Review of a minibinder against a Salmonella enterica DUF4376 domain-containing protein

The starting design was a 72-residue minibinder that laid two helices against a DUF4376 domain-containing protein from Salmonella enterica. All structures were computer models, and the binding effects were predicted from them rather than measured.

Target sequence: MGKKRATGVDGNPCWVDSLVINDIKKSKIQQIKAHRDDVTADYIVIDGNHFHSDANSRIQQMSLTRMGQAKQVPAGLMWQTKNNGLIELTNDIAAQFESVTMDHDMRLFANAQRHIAEVEALEDIQAVINYDYSSGWQP

Starting binder sequence: SKLIEEVIEEFLQVIEKYLKALKKSKNAEEFEDADDTIEFIEKFLKYVDDEELKEKFKELKEEYEELKKEYQ

A model of the two together, with the target as the first chain:
């Protein structure tokens, strides 16, 4: 039952608002989680280069981490970035994929949990509707 | 190097897995992932001196391309 379906809410909104506010909070929280997942799978940053962080790229990057740590990335190997075209994939860059990805994921998880906690603490329906979760996602 | 050969072998197994899955289900996302995996293997094959490995990849790639044409 929405607020408009309960016509009696005009003069006594508190208990009806509590039922509606929980549904609106749930919807907002789902949006926050979806945005977290979108940013998580977008890119990571190493030395100013944006590398793809979708699931398949991550599988490749774990093998590149092993190669980089073993100093076996072939000299002159070029790798596609999202912002700088092809760059030379050095041992130093390749060795960082695993740790940078782990930090990336942990930071985005924490930011989502911060937004979720802020949404759950709200007591006003309009504040939940207007809650802006755009901050804190950038590397 | 031996590590690069091992990585290629691992990804050849990934391609075999994709071929098996795609014969059962025609998932567009799995075709895209298989294409990316093939490209990865191709980048590194030129750094190995193992003709058996290159021939295995050639056979798997040919099988994949025929499957892909069948379901486009």
């Amino acid at each position: 039952m929405g607020k408009k379906r309960a016509t009696g809410v005009d003069g006594n909104p508190c208990w009806v608002d509590s039922l509606v506010i929980n549904d609106i909070k749930k919807s907002k929280i789902q949006q926050i989680k979806a945005h977290r997942d979108d940013v998580t799978a977008d890119y990571i940053v190493i030395d100013g280069n944006h590398f793809h962080s979708d699931a398949n790229s991550r599988i490749q990057q774990m093998s590149l981490t092993r190669m980089g740590q073993a100093k076996q990335v072939p000299a002159g190997l070029m790798w596609q970035t999202k912002n700088n075209g092809l760059i030379e994939l050095t041992n130093d860059i390749a060795a960082q994929f695993e740790s940078v990805t782990m930090d990336h994921d942990m930071r985005l998880f924490a930011n989502a949990q911060r937004h979720i906690a802020e949404v759950e603490a709200l007591e006003d329906i309009q504040a939940v509707i207007n809650y802006d979760y755009s901050s804190g996602w950038q590397p | 190097s031996k590590l690069i050969e091992e990585v290629i072998e691992e990804f050849l197994q990934v391609i075999e897995k994709y071929l098996k899955a795609l014969k059962k289900s025609k998932n567009a996302e799995e075709f895209e992932d298989a294409d990316d995996t093939i490209e990865f293997i191709e980048k590194f094959l030129k750094y190995v001196d193992d003709e058996e490995l290159k021939e295995k990849f050639k056979e798997l790639k040919e099988e994949y391309e025929e499957l892909k044409k069948e379901y486009q």

On the binder's first helix, Leu3, Ile4, Val7 and Phe11 lay along target residues from Ile59 to Pro74, and Glu10 formed a salt bridge with the target's Arg66. On the second, Asp33 and Asp36 met the target's Asn56 and Gln60, while Phe40, Lys43, Phe44 and Tyr47 covered a largely hydrophobic target patch including Leu64, Met67, Pro74, Leu77 and Trp79. Below, residues numbered 54 and above are the target's, and lower numbers are the binder's.

The first design combined I4H, D33T and Y47F, and was predicted to bind far less avidly than the start. Ile4 and Tyr47 had both rested on Pro74, and Asp33 on Asn56. The mutant could not be placed reliably. A polar histidine may suit the proline ring poorly, but no single mutation could be blamed.

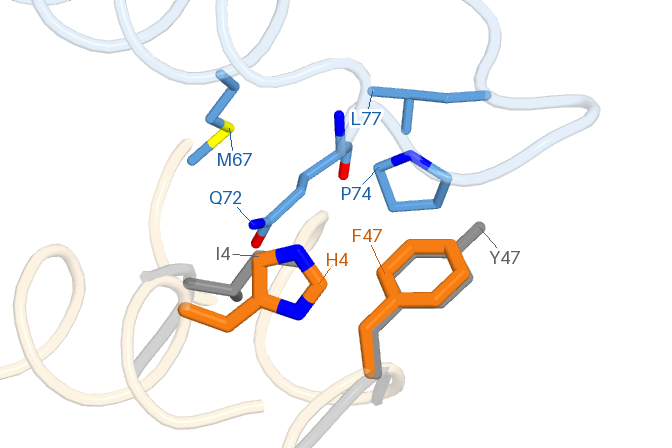
I4H and Y47F overlaid on the earlier pose near Met67, Gln72, Pro74 and Leu77, with old side chains gray, new ones orange and target residues blue. The close-ups each come from a single predicted structure, whose polar contacts are dashed; only those that persist from model to model count as bonds in the text.

For D36E, K43L and Y47F, the computed binding call was a gain. Asp36 had made a hydrogen bond involving backbone with Gln60; the longer Glu36 hydrogen-bonded to Asn56, though it came near the like-charged Asp54. Leu43 and Phe47 kept their predecessors' contacts with Trp79 and Pro74 respectively, and both reached Leu77. Fuller nonpolar cover of that patch plausibly outweighed Phe40 leaving Leu64 and Phe44 leaving Trp79. The triple mutant became the current lead.

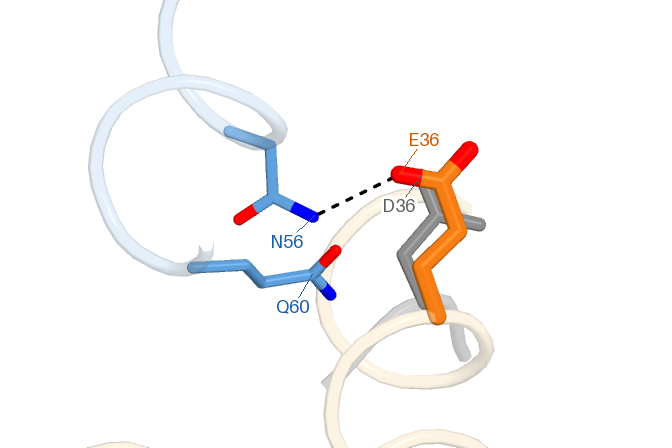
D36E beside the target's Asn56 and Gln60.

As far as predicted binding went, F11Y with F47I was strongly detrimental. Phe11 had lain against Ile59, Gln60 and Ser63, and Phe47 against Pro74 and Leu77. No dependable pose emerged. The added hydroxyl may have crowded the first site, or isoleucine may have fallen short at the second.

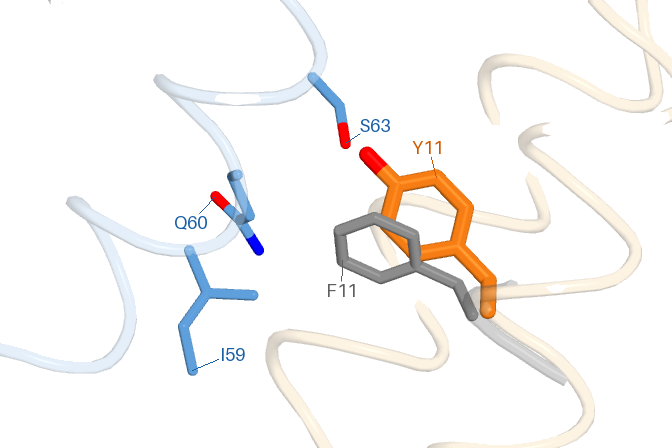
F11Y overlaid on the earlier pose near Ile59, Gln60 and Ser63.

The L3P mutant was expected to bind much less avidly than the current lead. Leu3 had nestled against Arg66, Met67 and Gln72, and with proline the binder's position became uncertain. Proline offers less reach and lacks a backbone amide hydrogen, so it may have both stripped that packing and disturbed the start of the helix.

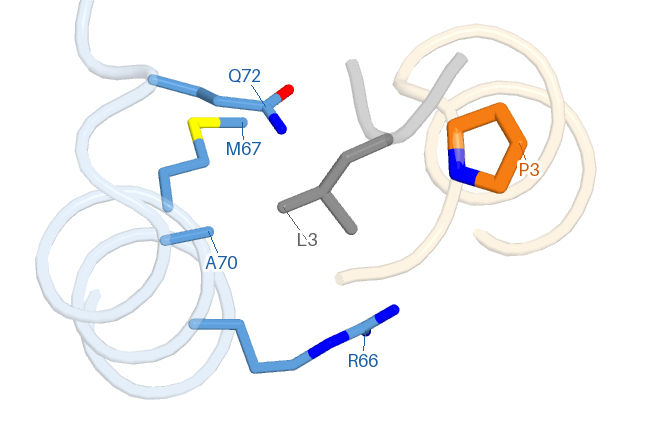
L3P overlaid on the earlier pose near Arg66, Met67, Ala70 and Gln72.

The predicted call for V7I with L22I was a gain. Ile7 kept valine's contacts with Ser63 and Met67 and, being one carbon larger, also reached Arg66. Position 22 made no lasting target contact with either side chain. Fuller packing at position 7 was the likelier explanation, though it was not isolated. Both mutations entered the current lead.

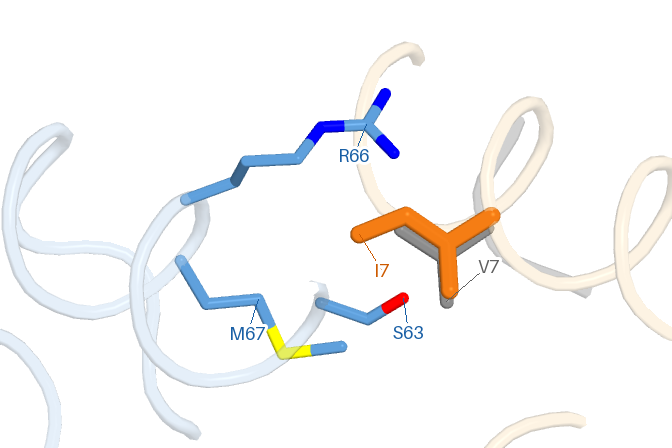
V7I against the target's Ser63, Arg66 and Met67.

L3K with F47A was heavily detrimental to modelled binding. Leu3 had been touching Arg66 and Gln72, and Phe47 Pro74; the mutant had no trustworthy placement. Lysine would bring a positive charge beside the arginine, and alanine would remove the ring covering the proline. Either could have been costly.

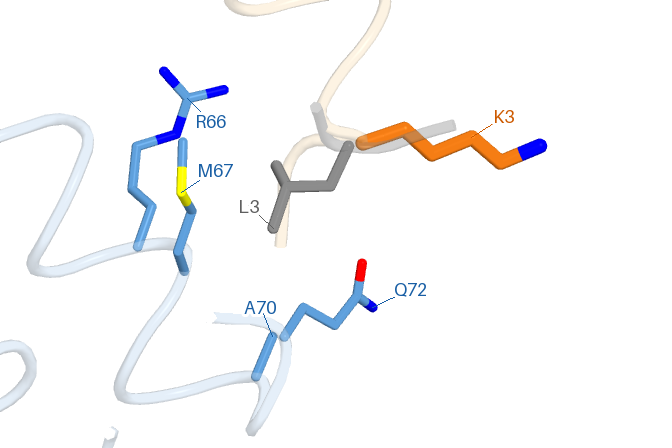
L3K overlaid on the earlier pose near Arg66, Met67, Ala70 and Gln72.

The E6Q, E36Q and F44V mutant was predicted to bind far less avidly than the current lead, and its pose was unresolved. Glu6 had only grazed Arg66, and Glu36 had hydrogen-bonded to Asn56 near Asp54. Phe44 had sat among Leu64, Met67, Pro74, Leu77 and Trp79. A small valine could hardly fill that hydrophobic space, making it the main suspect, although two charges were also removed.

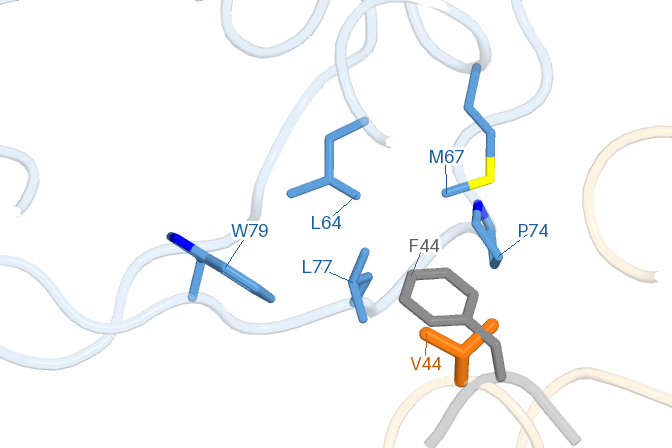
F44V among the target's Leu64, Met67, Pro74, Leu77 and Trp79.

For L3I with F40W, the computed call was a large loss. Leu3 had leaned on Arg66 and Gln72, and Phe40 on Gln60 and Trp79. Both replacements stayed hydrophobic, yet no convincing complex formed. Shape may have mattered, since isoleucine branches nearer the backbone and tryptophan needs more room.

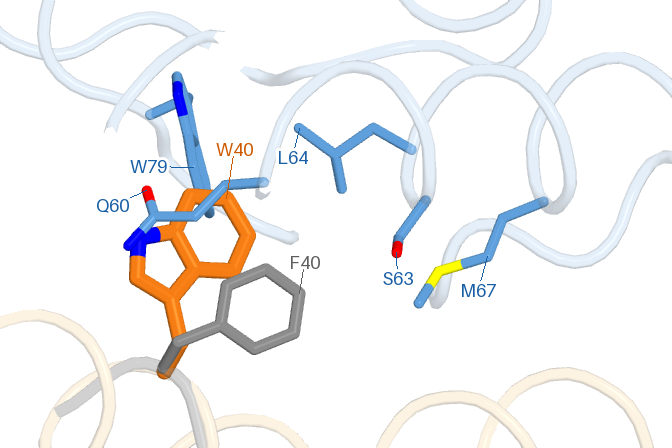
F40W overlaid on the earlier pose near Gln60, Ser63, Leu64, Met67 and Trp79.

L43K, a return to the starting residue, was sharply detrimental to predicted binding. Leucine had covered Leu77 and Trp79, whereas the lysine mutant could not be positioned with confidence. This lone change suggested that the patch preferred an uncharged, nonpolar partner. The contacts did not explain why the starting design had held a pose with lysine here.

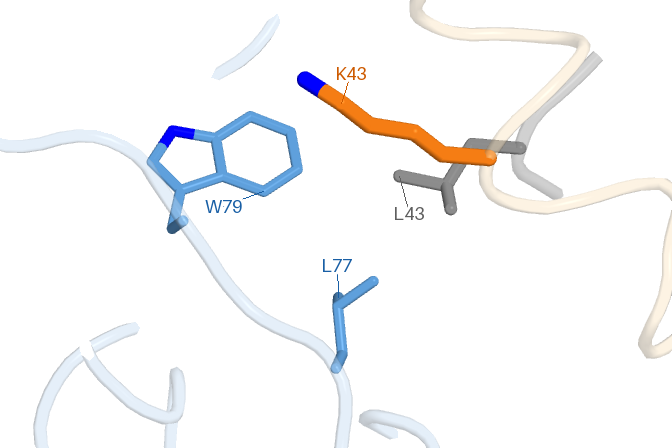
L43K beside the target's Leu77 and Trp79.

The F47T mutant was expected to bind much less avidly than the current lead. Phe47 had rested on Pro74, and threonine left the pose in doubt. Aromatic rings stack well on proline, and a short, partly polar side chain probably could not replace that surface.

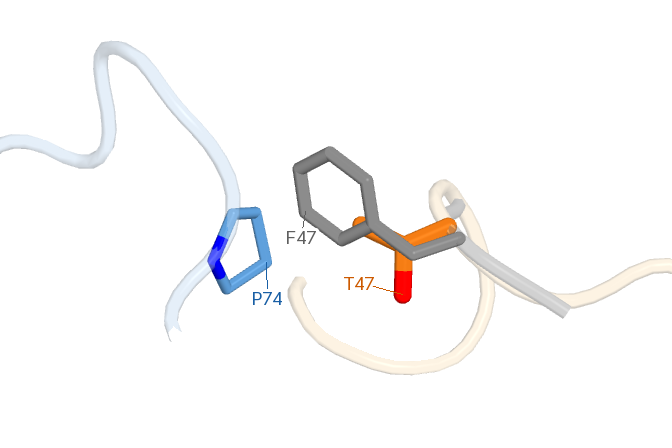
F47T overlaid on the earlier pose near Pro74.

The modelled binding call for E10M with F47M was a large loss, with no reliable pose. Methionine could not reproduce the salt bridge from Glu10 to Arg66, and at position 47 it offered Pro74 a flexible chain in place of a flat ring. The two costs could not be separated.

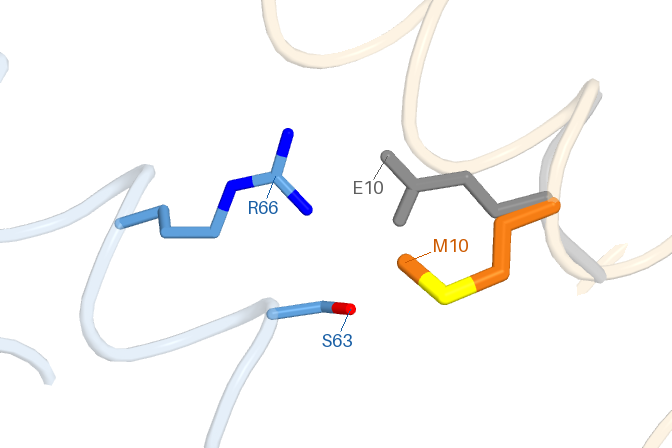
E10M overlaid on the earlier pose near Ser63 and Arg66.

For predicted binding, F40L with F47Y was strongly detrimental. Leu40 still met Gln60 and Trp79, and Tyr47 still met Pro74. The losses lay on the other helix, where Leu3 and Ile7 left Arg66 and Phe11 left Ile59. The smaller leucine or the added hydroxyl may have shifted how the whole binder sat.

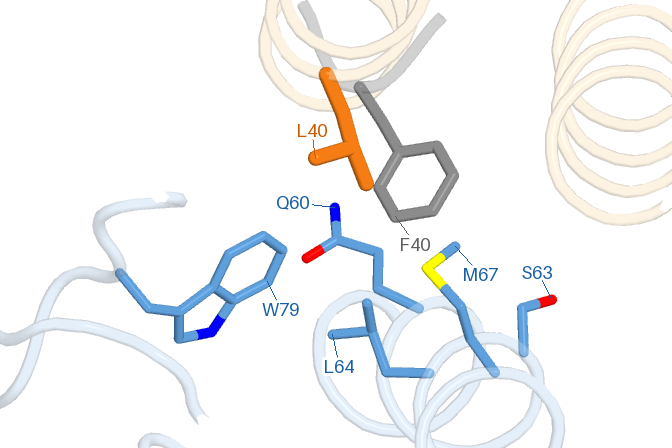
F40L near the target's Gln60, Ser63, Leu64, Met67 and Trp79.

The F40Q and F47M mutant was predicted to bind far less avidly than the current lead. It removed the rings that had faced Gln60 and Trp79 from position 40 and Pro74 from position 47, and no credible placement remained. A polar glutamine probably suited Trp79 poorly, though F47M had also featured in an earlier loss.

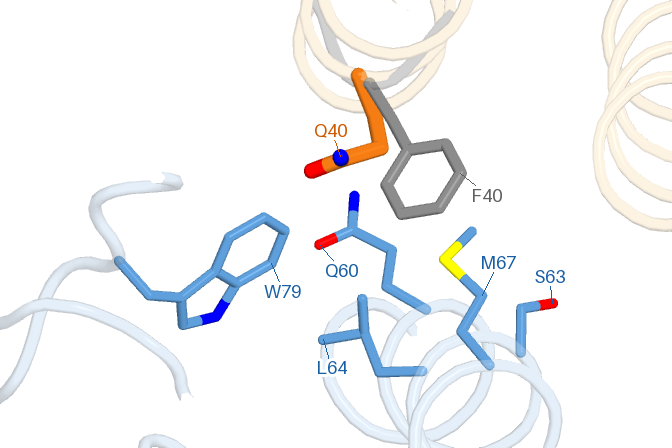
F40Q overlaid on the earlier pose near Gln60, Ser63, Leu64, Met67 and Trp79.

The computed call for E10Q with F11A was a large loss, again with an uncertain pose. Glutamine kept roughly the shape of Glu10 but dropped the charge that paired with Arg66. Alanine removed the ring lying against Ile59, Gln60 and Ser63. Either could have loosened the first helix's hold.

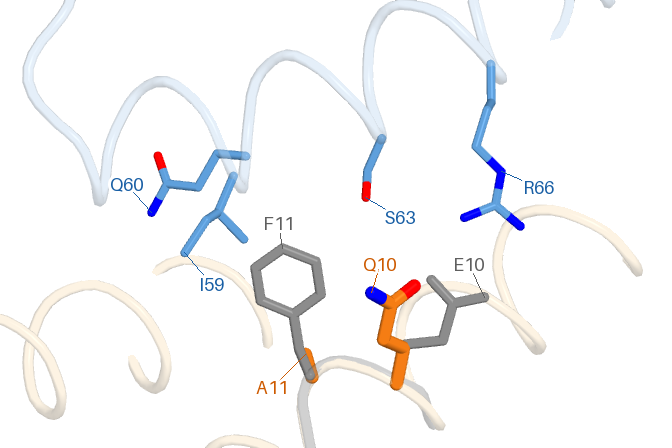
E10Q and F11A overlaid on the earlier pose near Ile59, Gln60, Ser63 and Arg66.

As far as predicted binding went, I15L with E32K was beneficial. Neither position touched the target consistently before or after, so the contacts did not explain the result. Leucine's greater helix propensity or the charge reversal may have acted indirectly. Both mutations were carried into the current lead.

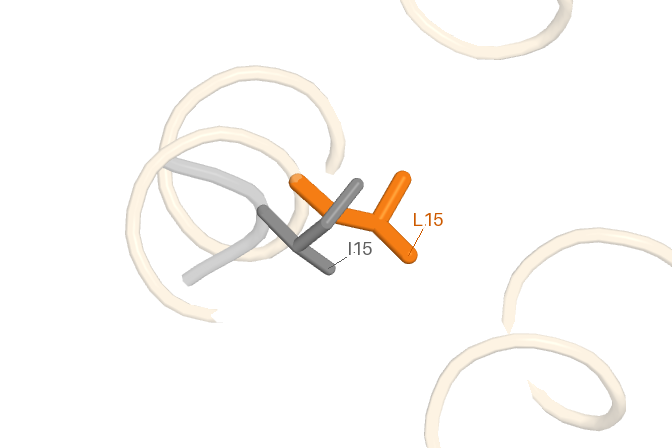
I15L, with no target residue near enough to draw.

The L43R mutant was expected to bind much less avidly than the current lead. Arginine kept the contact with Trp79 but gave up Leu77, and farther off Asp33 parted from Asn56. As with lysine, a long, charged side chain appeared to be a poor match for this nonpolar surface.

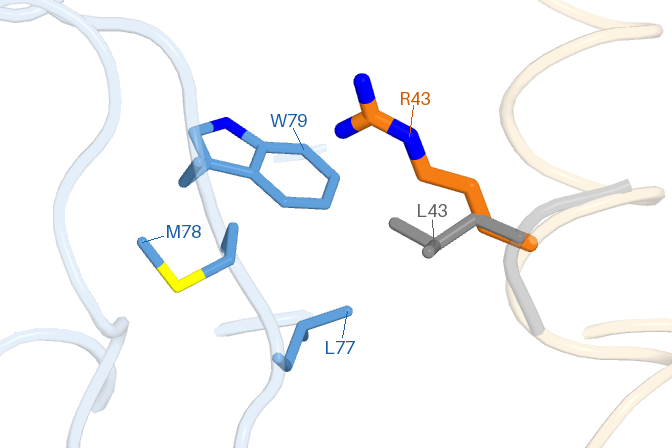
L43R beside the target's Leu77, Met78 and Trp79.

For I7N, Y18F and E36S, the predicted call was a large loss, and the binder could not be placed securely. Asparagine put a polar group where Ile7 had fitted against Ser63, Arg66 and Met67. Tyr18 and Glu36 had both hydrogen-bonded to Asn56, and Glu36 also to Gln60 through backbone. Phenylalanine lacks the hydroxyl and serine the reach, so packing and polar contacts probably suffered together.

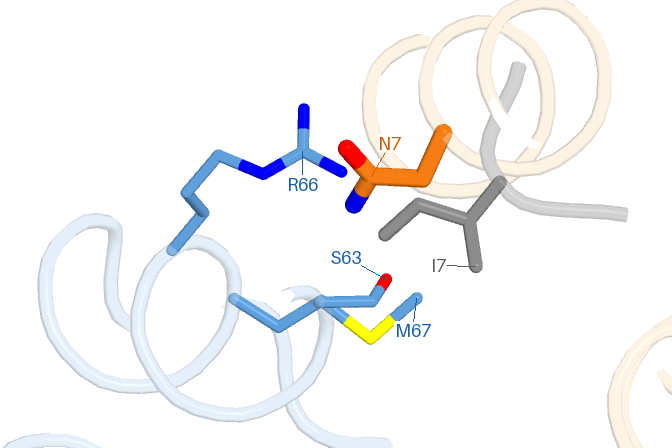
I7N against the target's Ser63, Arg66 and Met67.

F11H was beneficial to modelled binding. Histidine preserved phenylalanine's packing against Ile59 and Gln60 and turned the contact with Ser63 into a hydrogen bond, while Tyr18 gained packing against Asn56. A compact ring with a polar nitrogen seemed to match this partly polar site better. This design became the current lead.

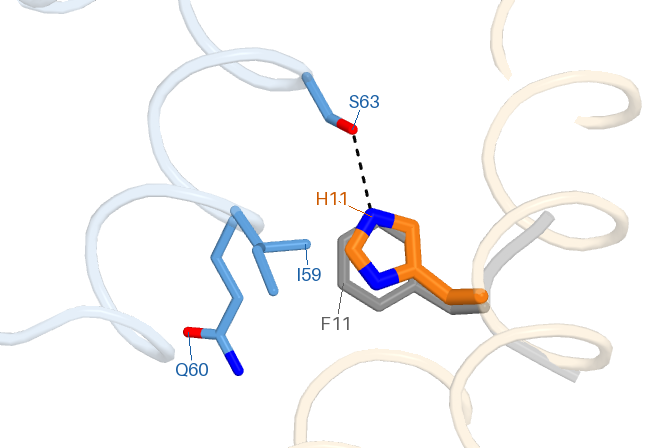
F11H among the target's Ile59, Gln60 and Ser63.

The L43V mutant was predicted to bind about as well as the current lead. The shorter valine left Trp79 and only brushed Leu77, and Phe47 also lost Leu77, but Phe44 gained Trp79, perhaps in compensation. Nonpolar character seemed to matter more here than length. Leu43 was retained.

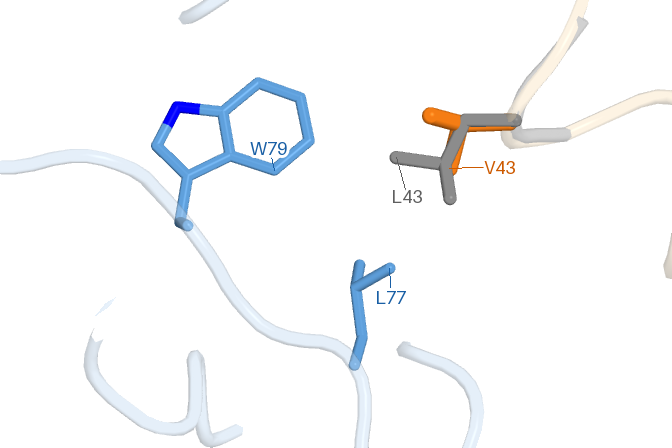
L43V beside the target's Leu77 and Trp79.

The best design overall carried V7I, F11H, I15L, L22I, E32K, D36E, K43L and Y47F. It was predicted to bind far better than the start, and its interface was modelled with confidence.

Final binder sequence: SKLIEEIIEEHLQVLEKYLKAIKKSKNAEEFKDADETIEFIELFLKFVDDEELKEKFKELKEEYEELKKEYQ

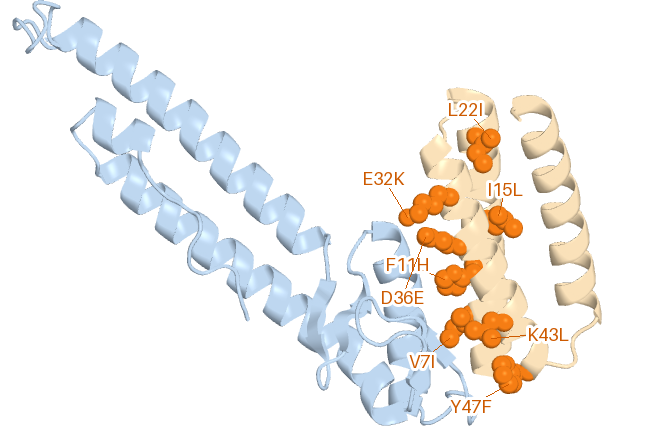
The final complex, with the target pale blue, the binder pale orange and side chains that differ from the start as orange spheres.

The predictions favored hydrophobic cover of the target's Leu64, Met67, Pro74, Leu77 and Trp79, supplied by phenylalanines at binder positions 40, 44 and 47 and leucine or valine at 43. Along the first helix they favored Leu3 and Ile7 against Arg66, Ile4 on Pro74, and a hydrogen-bonding histidine at 11 facing Ser63. The best model also paired Glu6 and Glu10 with Arg66, and Tyr18 and Glu36 with Asn56, though none of these polar partners was tested alone. The clearest things to avoid were proline at 3, lysine or arginine at 43, and threonine at 47. Designs that replaced Phe40 or Phe44, or neutralized Glu10, also had much weaker predicted binding, but always in combination with other mutations.